Antibody variants against an Rrf2 family transcriptional regulator

The antibody covered a mostly helical surface on an Rrf2 family transcriptional regulator, where two stretches of the chain set alanines and larger nonpolar side chains among polar and charged ones. All structures and binding effects here came from model predictions, and experiments might show something different.

Target sequence: MKLTKHTDYALRILMYAALQPEGQLLSIQEVTDTYDLSRNHVMKIVQKLGHEGYLKTLRGKGGGFTLGKPPEAINLGELVLCMETTMKVVECEQPMCRISPGCELKGVLAEAVAAFMAVLNRYSLADLIGNRKELIKLLAIA

Starting antibody Fv: VH: QVQLQESGPGLVKPSQTLSLTCSFSGFSLSDKSNFVGWIRQPSGKGLEWLAHISDFYPTEYNPSLKSRLTISKDTSKNQVSLKITSVTAADTAVYFCAHISMFYYYFKYWGQGTLVTVSS VL: DIQMTQSTSSLSASVGDRVTITCRASQSVGTGLNWYQQKPGKAVKLLIYYASKLQSGVPSRFSGSGSGTDYTLTISSLQQEDFATYFCQQSRYLPFTFGQGTKLEIK

Predicted structure:
């Protein structure tokens, strides 16, 4: 199973924000420069993360964003579910699957996705930044 | 307020099936954030997680007991049941049910526990 | 399976004492470490989750610390109602496992 680029970028943005000093305001430019990412793509992800409460965005002159929740409150299962529009593995409705409804394959794959998500529910953003000092050096954070 | 209460037979003979029911209120398994699980404590010993169930995630069992355990639910009645087959004296314990949070699987709320004694 | 070890099975202390209870995991469980309080005839009570987060309604004299394999529960000034058995538990890997408990007794 492969997560979308939206989810990957969201994780990178959140990790970067979590490694900053408390209250440090971040800009889109900093994120794009740090990860060499498309500015338009980063803007869309920051907007979504702000709307969902993972980032706190500030409007006006000197605007930017900060982490909206403590890293330990950012559950990975919840985040992945938020960023992925659907966890469907099979397109039974579009186009119509010949053996739908009651397709055994759809049920088996849904169970597999549920198991994948159940594992992610055990982890937080804090678990991803456990090697804080090394990450700060690699990302050139002050 | 979240409440859970266990009910069971009190006394079970060896080789029989032990059946327990957890009745709860203040939350529902229809909310994906909620699991109900079973934990037991033999007299003077530590706690042992047995199994947990939800509407949205795989049912899980303690591997050491999996062949003898069955957990089931009735979401509309706010009930979860546990069966343990082929019981022995080693299954004598206080049995608890608990609410388990989907977020990091900590055991947020517990029942009072019910003692089950396996005796010939 | 991850073994959770509480090296002290029983502790004697007086009201007002600072008490520290330790827990060691056989391998790293990160922040997936929780602490519970058990009193006879009462429901088990969650005190600390994520190794250090205080559950709502738990007095601030309780605190948790540690990561990786070594964890502590601290009661900064022991109260009469704190005499109980305390368990650590890891929720990082299946099967979820508990320490054997530390009974805190009045001196």
């Amino acid at each position: 199973m492969k997560l979308t680029k939206h989810t990957d970028y969201a994780l990178r943005i959140l990790m970067y924000a979590a490694l900053q000093p408390e209250g440090q305001l971040l800009s889109i430019q900093e994120v794009t420069d740090t990860y060499d990412l498309s500015r338009n793509h980063v803007m869309k992800i920051v907007q979504k993360l702000g709307h969902e409460g993972y980032l706190k965005t500030l409007r006006g002159k000197g605007g930017g964003f900060t982490l909206g929740k403590p890293p330990e409150a950012i559950n990975l299962g919840e985040l992945v579910l938020c960023m992925e529009t659907t966890m469907k593995v099979v397109e039974c409705e579009q186009p119509m699957c010949r053996i739908s409804p009651g397709c055994e394959l759809k049920g088996v794959l849904a169970e597999a996705v549920a198991a994948f998500m159940a594992v992610l529910n055990r982890y937080s953003l804090a678990d991803l930044i456990g090697n804080r000092k090394e990450l700060i050096k690699l990302l050139a954070i002050a | 307020q979240v409440q859970l209460q266990e009910s069971g037979p009190g006394l079970v003979k060896p080789s029989q099936t032990l059946s327990l029911t957890c009745s709860f209120s203040g939350f529902s398994l229809s909310d994906k954030s909620n699991f109900v699980g079973w934990i037991r404590q033999p007299s003077g010993k530590g706690l042992e997680w047995l199994a947990h169930i939800s509407d949205f995630y795989p049912t899980e069992y303690n591997p050491s007991l999996k062949s003898r355990l069955t957990i089931s639910k009735d979401t509309s009645k706010n009930q979860v049941s546990l069966k343990i087959t082929s019981v022995t004296a080693a299954d004598t314990a206080v049995y608890f049910c608990a609410h388990i949070s989907m977020f990091y699987y900590y055991f947020k709320y517990w029942g009072q526990g019910t003692l089950v004694t396996v005796s010939s | 399976d991850i073994q959770m070890t509480q090296s002290t099975s029983s502790l004697s202390a007086s009201v007002g004492d600072r008490v520290t209870i330790t827990c060691r995991a056989s391998q790293s469980v990160g922040t997936g470490l929780n602490w519970y309080q058990q009193k006879p005839g009462k429901a088990v009570k969650l005190l600390i989750y994520y190794a250090s987060k205080l559950q709502s309604g738990v007095p601030s004299r309780f605190s948790g610390s540690g990561s990786g394999t070594d964890y502590t529960l601290t009661i900064s000034s022991l109260q009469q109602e704190d005499f109980a058995t305390y368990f650590c538990q890891q929720s990082r890997y299946l099967p979820f496992t508990f320490g054997q408990g530390t009974k805190l007794e009045i001196k």

H: and L: mark heavy- and light-chain residues, numbered sequentially along each chain, and target residues carry no prefix. At the start, CDR-H3 lay across N75, E78 and N121, CDR-H2 rested on the helix around A114 and A118, and the light chain reached E72, R122 and D127. Each mutant was compared with the parent sequence, the best design up to that point.

H:Y104G, in CDR-H3, was disfavored by the calculation. The tyrosine had hydrogen-bonded to the backbones of E72 and N75 and lain against N75, R122, Y123 and S124. With glycine, which has no side chain and loosens a loop, this mutant could not be placed reliably on the target.

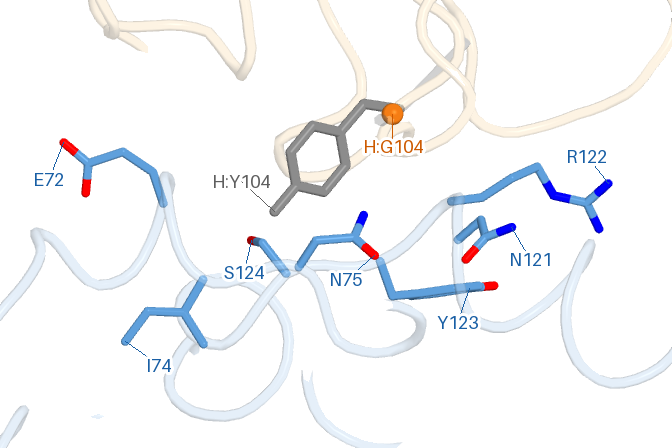
H:Y104G is shown near E72, N75 and N121, with the old side chain gray, the new residue orange and target residues blue. In every panel, a dashed line is a polar contact in that particular model; a bond that most other predictions lack is treated as absent in the text.

L:K53I, in CDR-L2, gave a better predicted binder and entered the parent sequence. Lysine had only grazed E72, whereas isoleucine nestled against E72 and A73, suggesting that a compact nonpolar group suited this helix. Nearby, L:Y50 gained hydrogen bonds to S124, although H:Y104 drew away from R122 and Y123.

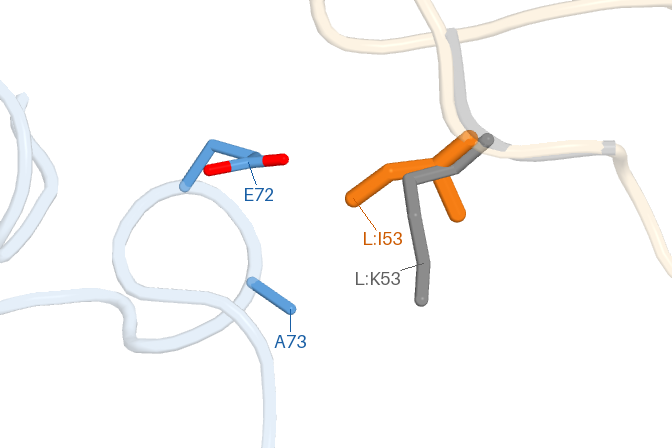
L:K53I is shown beside E72 and A73, with the earlier antibody superimposed on the mutant's pose.

The calculation strongly favored H:K32Y + H:F35G, and both CDR-H1 replacements were carried forward. In the parent sequence, neither position had held a stable target contact. The new tyrosine leaned on L81, a natural hydrophobic partner for a ring, while the glycine made no lasting contact. H:Y57, H:M102 and H:F103 also gained interactions with N121. Either replacement, or both, could have produced the improvement.

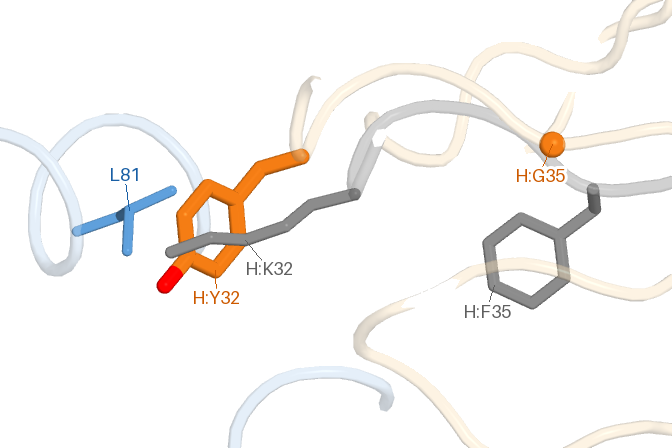
H:K32Y + H:F35G is shown with L81.

H:F56V + H:F103P was a far poorer predicted binder. H:F56 in CDR-H2 had merely brushed A114, but H:F103 in CDR-H3 had pressed against N75, E78 and N121. Proline removed that ring and restricted the backbone, though no dependable complex emerged to show which change mattered.

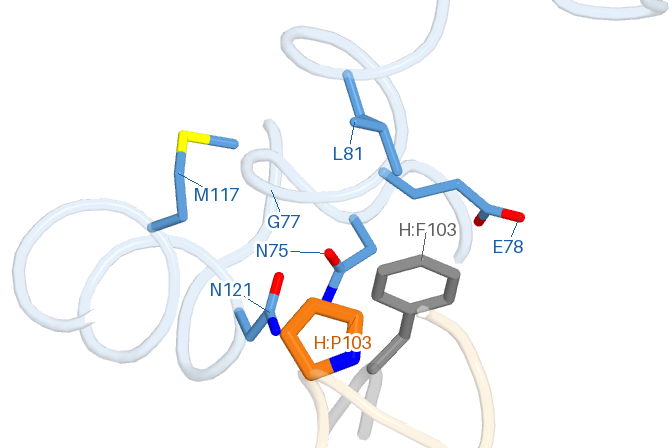
H:F103P is overlaid on the parent's pose near N75, E78 and N121.

H:Y105F + L:S91N was also heavily disfavored. Phenylalanine kept the CDR-H3 packing against N121 and R122 but, lacking the hydroxyl, lost the hydrogen bond to the A118 backbone. The CDR-L3 asparagine, like the serine, hardly reached R122, and L:Y50 lost hydrogen bonds to S124 and D127. The missing bonds plausibly contributed, but the two replacements were not separated.

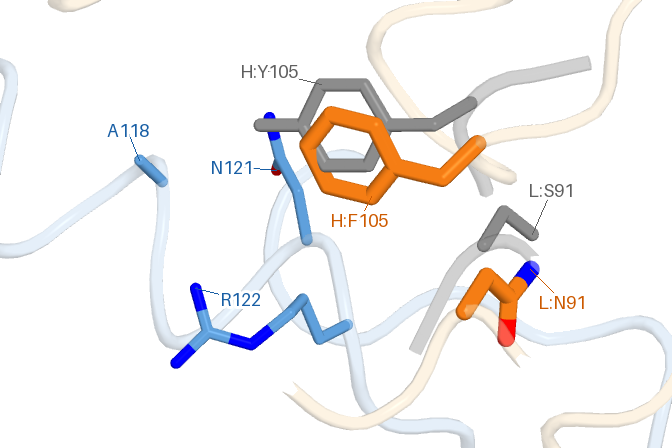
H:Y105F + L:S91N is shown with A118, N121 and R122.

H:Y57W, in CDR-H2, made a poorer predicted binder. Tyrosine had spanned M117, A118 and N121, whereas tryptophan held only M117. The larger ring seemed to fit this helix less well, and new packing elsewhere, including H:P58 against A118, apparently did not compensate.

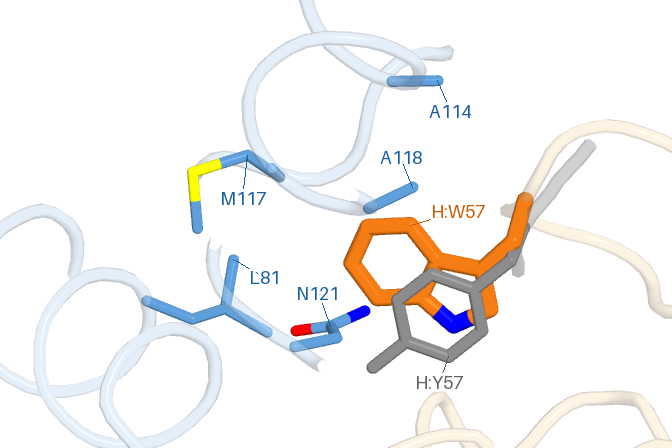
H:Y57W is shown beside M117, A118 and N121.

The calculation strongly disfavored H:Y104T + L:R92Y. Threonine hydrogen-bonded to N75 and kept the main-chain bond to N121, but gave up tyrosine's bonds to the E72 and N75 backbones. In CDR-L3, the new tyrosine touched Y123 and D127 without replacing arginine's salt bridge to D127. Losing that charge pair was one plausible cost.

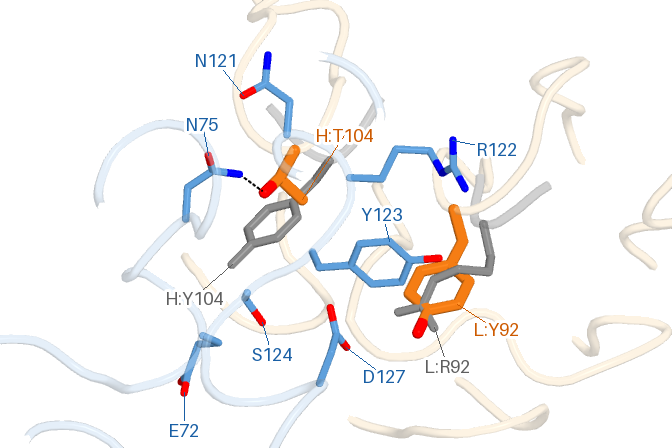
H:Y104T + L:R92Y is shown with N75, N121, Y123 and D127.

L:I53R + L:R92T yielded a much poorer predicted binder. It put a long, charged side chain where isoleucine had met E72 and A73, and removed the arginine that paired with D127. The modelled arrangement was too uncertain to reveal new contacts.

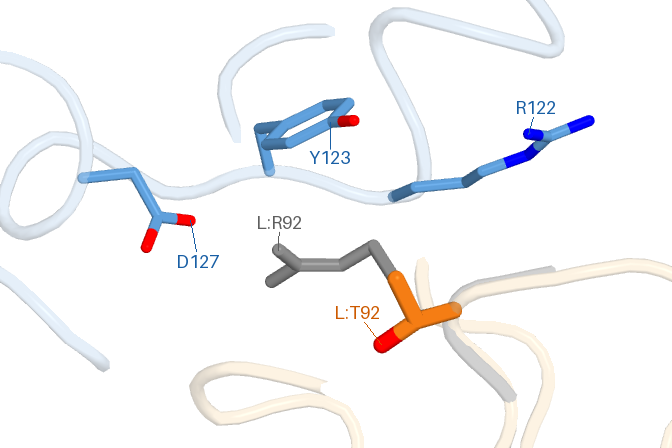
L:R92T is overlaid on the parent's pose near R122, Y123 and D127.

H:F103G + L:I53T was sharply disfavored by the calculation. The ring against N75, E78 and N121 was gone, and the side chain facing E72 and A73 became smaller and more polar. No convincing binding position was found, perhaps because nonpolar surface was lost at both sites.

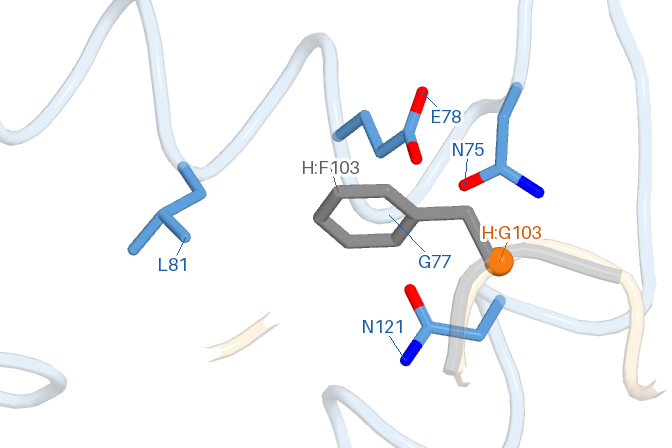
H:F103G is shown with N75, E78 and N121.

H:F103T alone was a far poorer predicted binder. Threonine formed hydrogen bonds with E78 and, through its backbone, N75, but no longer reached N121. H:Y57 also left N121, and H:Y104 traded its bonds to the E72 and N75 backbones for contact with E78. New hydrogen bonds apparently could not substitute for the ring's broad packing.

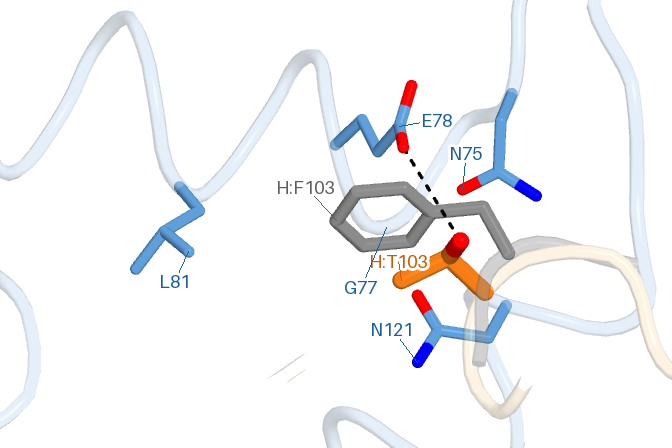
H:F103T is shown among N75, E78, L81 and N121.

H:Y57F + L:R92E was strongly disfavored by the calculation. The ring along M117, A118 and N121 lost its hydroxyl, and a negative charge replaced the positive partner of D127. Repulsion was a reasonable suspect, but without a trustworthy structure it remained an inference.

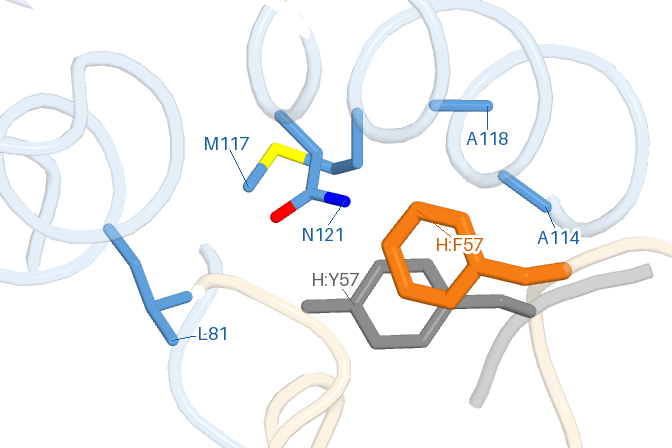
H:Y57F is shown with M117, A118 and N121.

The calculation disfavored H:F103L, though less severely than threonine at that position. Leucine preserved the packing against N75 and E78 but fell short of N121. Hydrophobic character thus seemed to supply only part of what phenylalanine offered, with reach and shape mattering too.

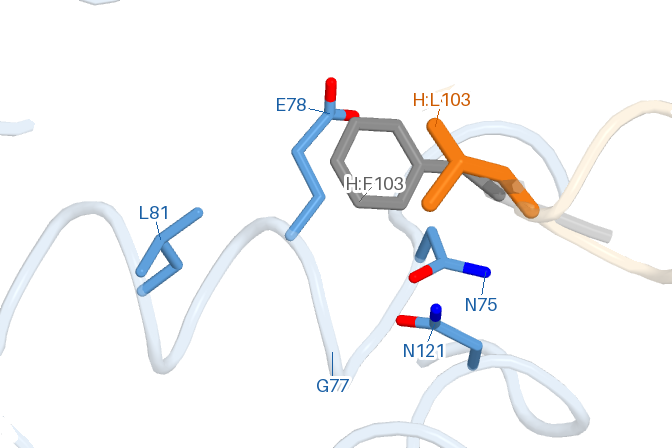
H:F103L is shown near N75, E78 and N121.

H:Y104G + L:S91A was a better predicted binder and became the parent sequence. Glycine surrendered the tyrosine's side-chain contacts but kept the main-chain hydrogen bond to N121, while alanine, like serine, only skimmed R122. H:F103 now reached L81, L:T31 settled against D127, and L:Y50 exchanged S124 and D127 for A73. The same glycine had been disfavored in the starting antibody, so its effect probably depended on L:S91A, the replacements retained in between, or both. The contacts did not settle which.

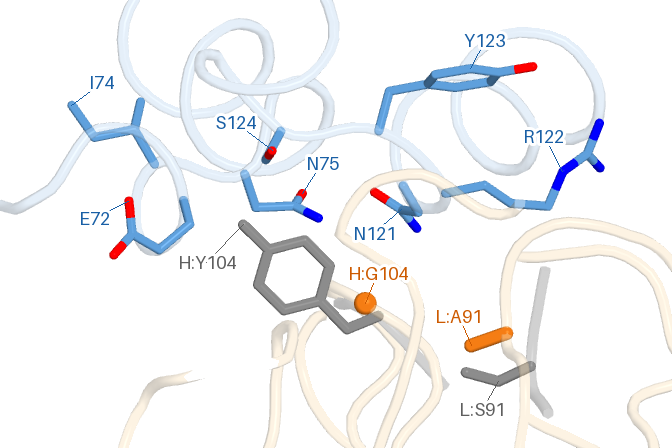
H:Y104G + L:S91A is shown with E72, N75, N121 and R122.

H:Y57K + H:M102T produced a much poorer predicted binder. A flexible, charged lysine replaced the ring on M117, A118 and N121, and a branched threonine entered CDR-H3 where the backbone had bonded to N121. Either might have disturbed that region, but the complex could not be modelled with confidence.

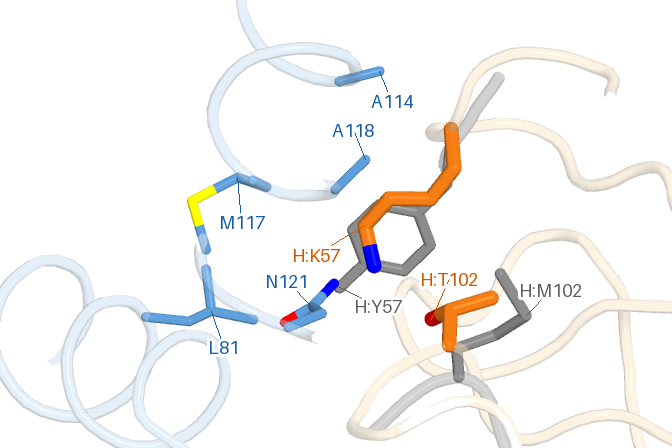
H:Y57K + H:M102T is shown with M117, A118 and N121.

H:F103P + L:T31S was disfavored by the calculation. Proline still met N75 and E78 but lost L81 and N121. In CDR-L1, serine retained the hydrogen bonds to S124 and D127 but, without threonine's methyl group, lost the packing against E72 and D127. Reduced packing at either site could have explained the result.

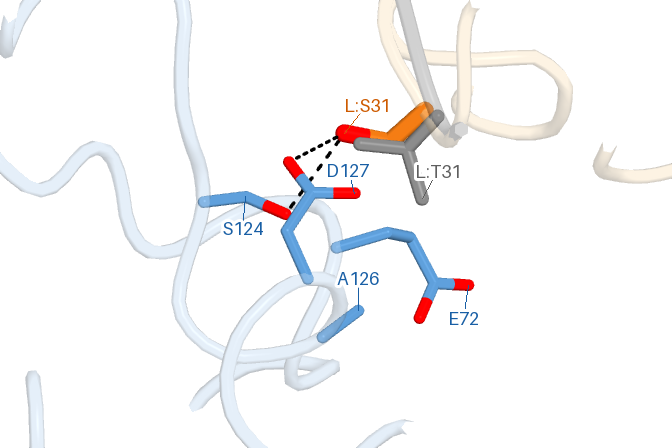
L:T31S is shown with E72, S124 and D127.

The best design overall carried H:K32Y + H:F35G + H:Y104G + L:K53I + L:S91A. It was a far better predicted binder than the start, with a confidently modelled interface.

Final sequence: VH: QVQLQESGPGLVKPSQTLSLTCSFSGFSLSDYSNGVGWIRQPSGKGLEWLAHISDFYPTEYNPSLKSRLTISKDTSKNQVSLKITSVTAADTAVYFCAHISMFGYYFKYWGQGTLVTVSS VL: DIQMTQSTSSLSASVGDRVTITCRASQSVGTGLNWYQQKPGKAVKLLIYYASILQSGVPSRFSGSGSGTDYTLTISSLQQEDFATYFCQQARYLPFTFGQGTKLEIK

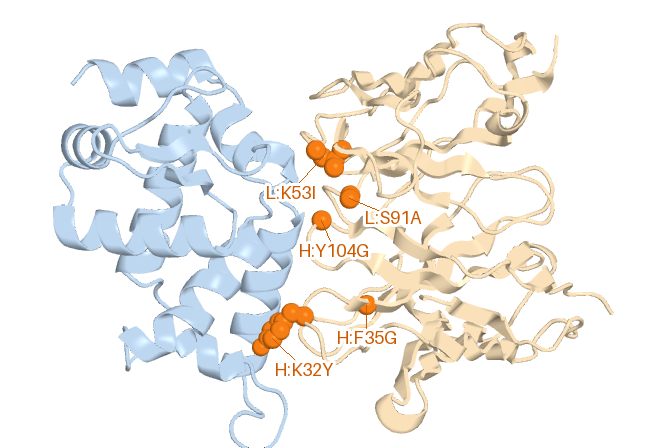
The whole final complex is shown with the target pale blue, the antibody pale orange and the side chains that differ from the start as orange spheres.

On this target, the predictions favored aromatic packing around N121: phenylalanine at H:103, also covering N75, E78 and L81, and tyrosine at H:57, along M117 and A118. Main-chain hydrogen bonds from H:102 and H:104 held N121 as well, and H:104 needed no side chain in the final setting. Isoleucine was preferred at L:53, against E72 and A73. With support only from paired replacements, the predictions also favored tyrosine at H:32 against L81, tyrosine at H:105 bonding to the A118 backbone, arginine at L:92 opposite D127, threonine at L:31, and small residues at H:35 and L:91. They argued against smaller or polar residues at H:103, a bulkier ring at H:57, and combinations that removed the positive charge facing D127.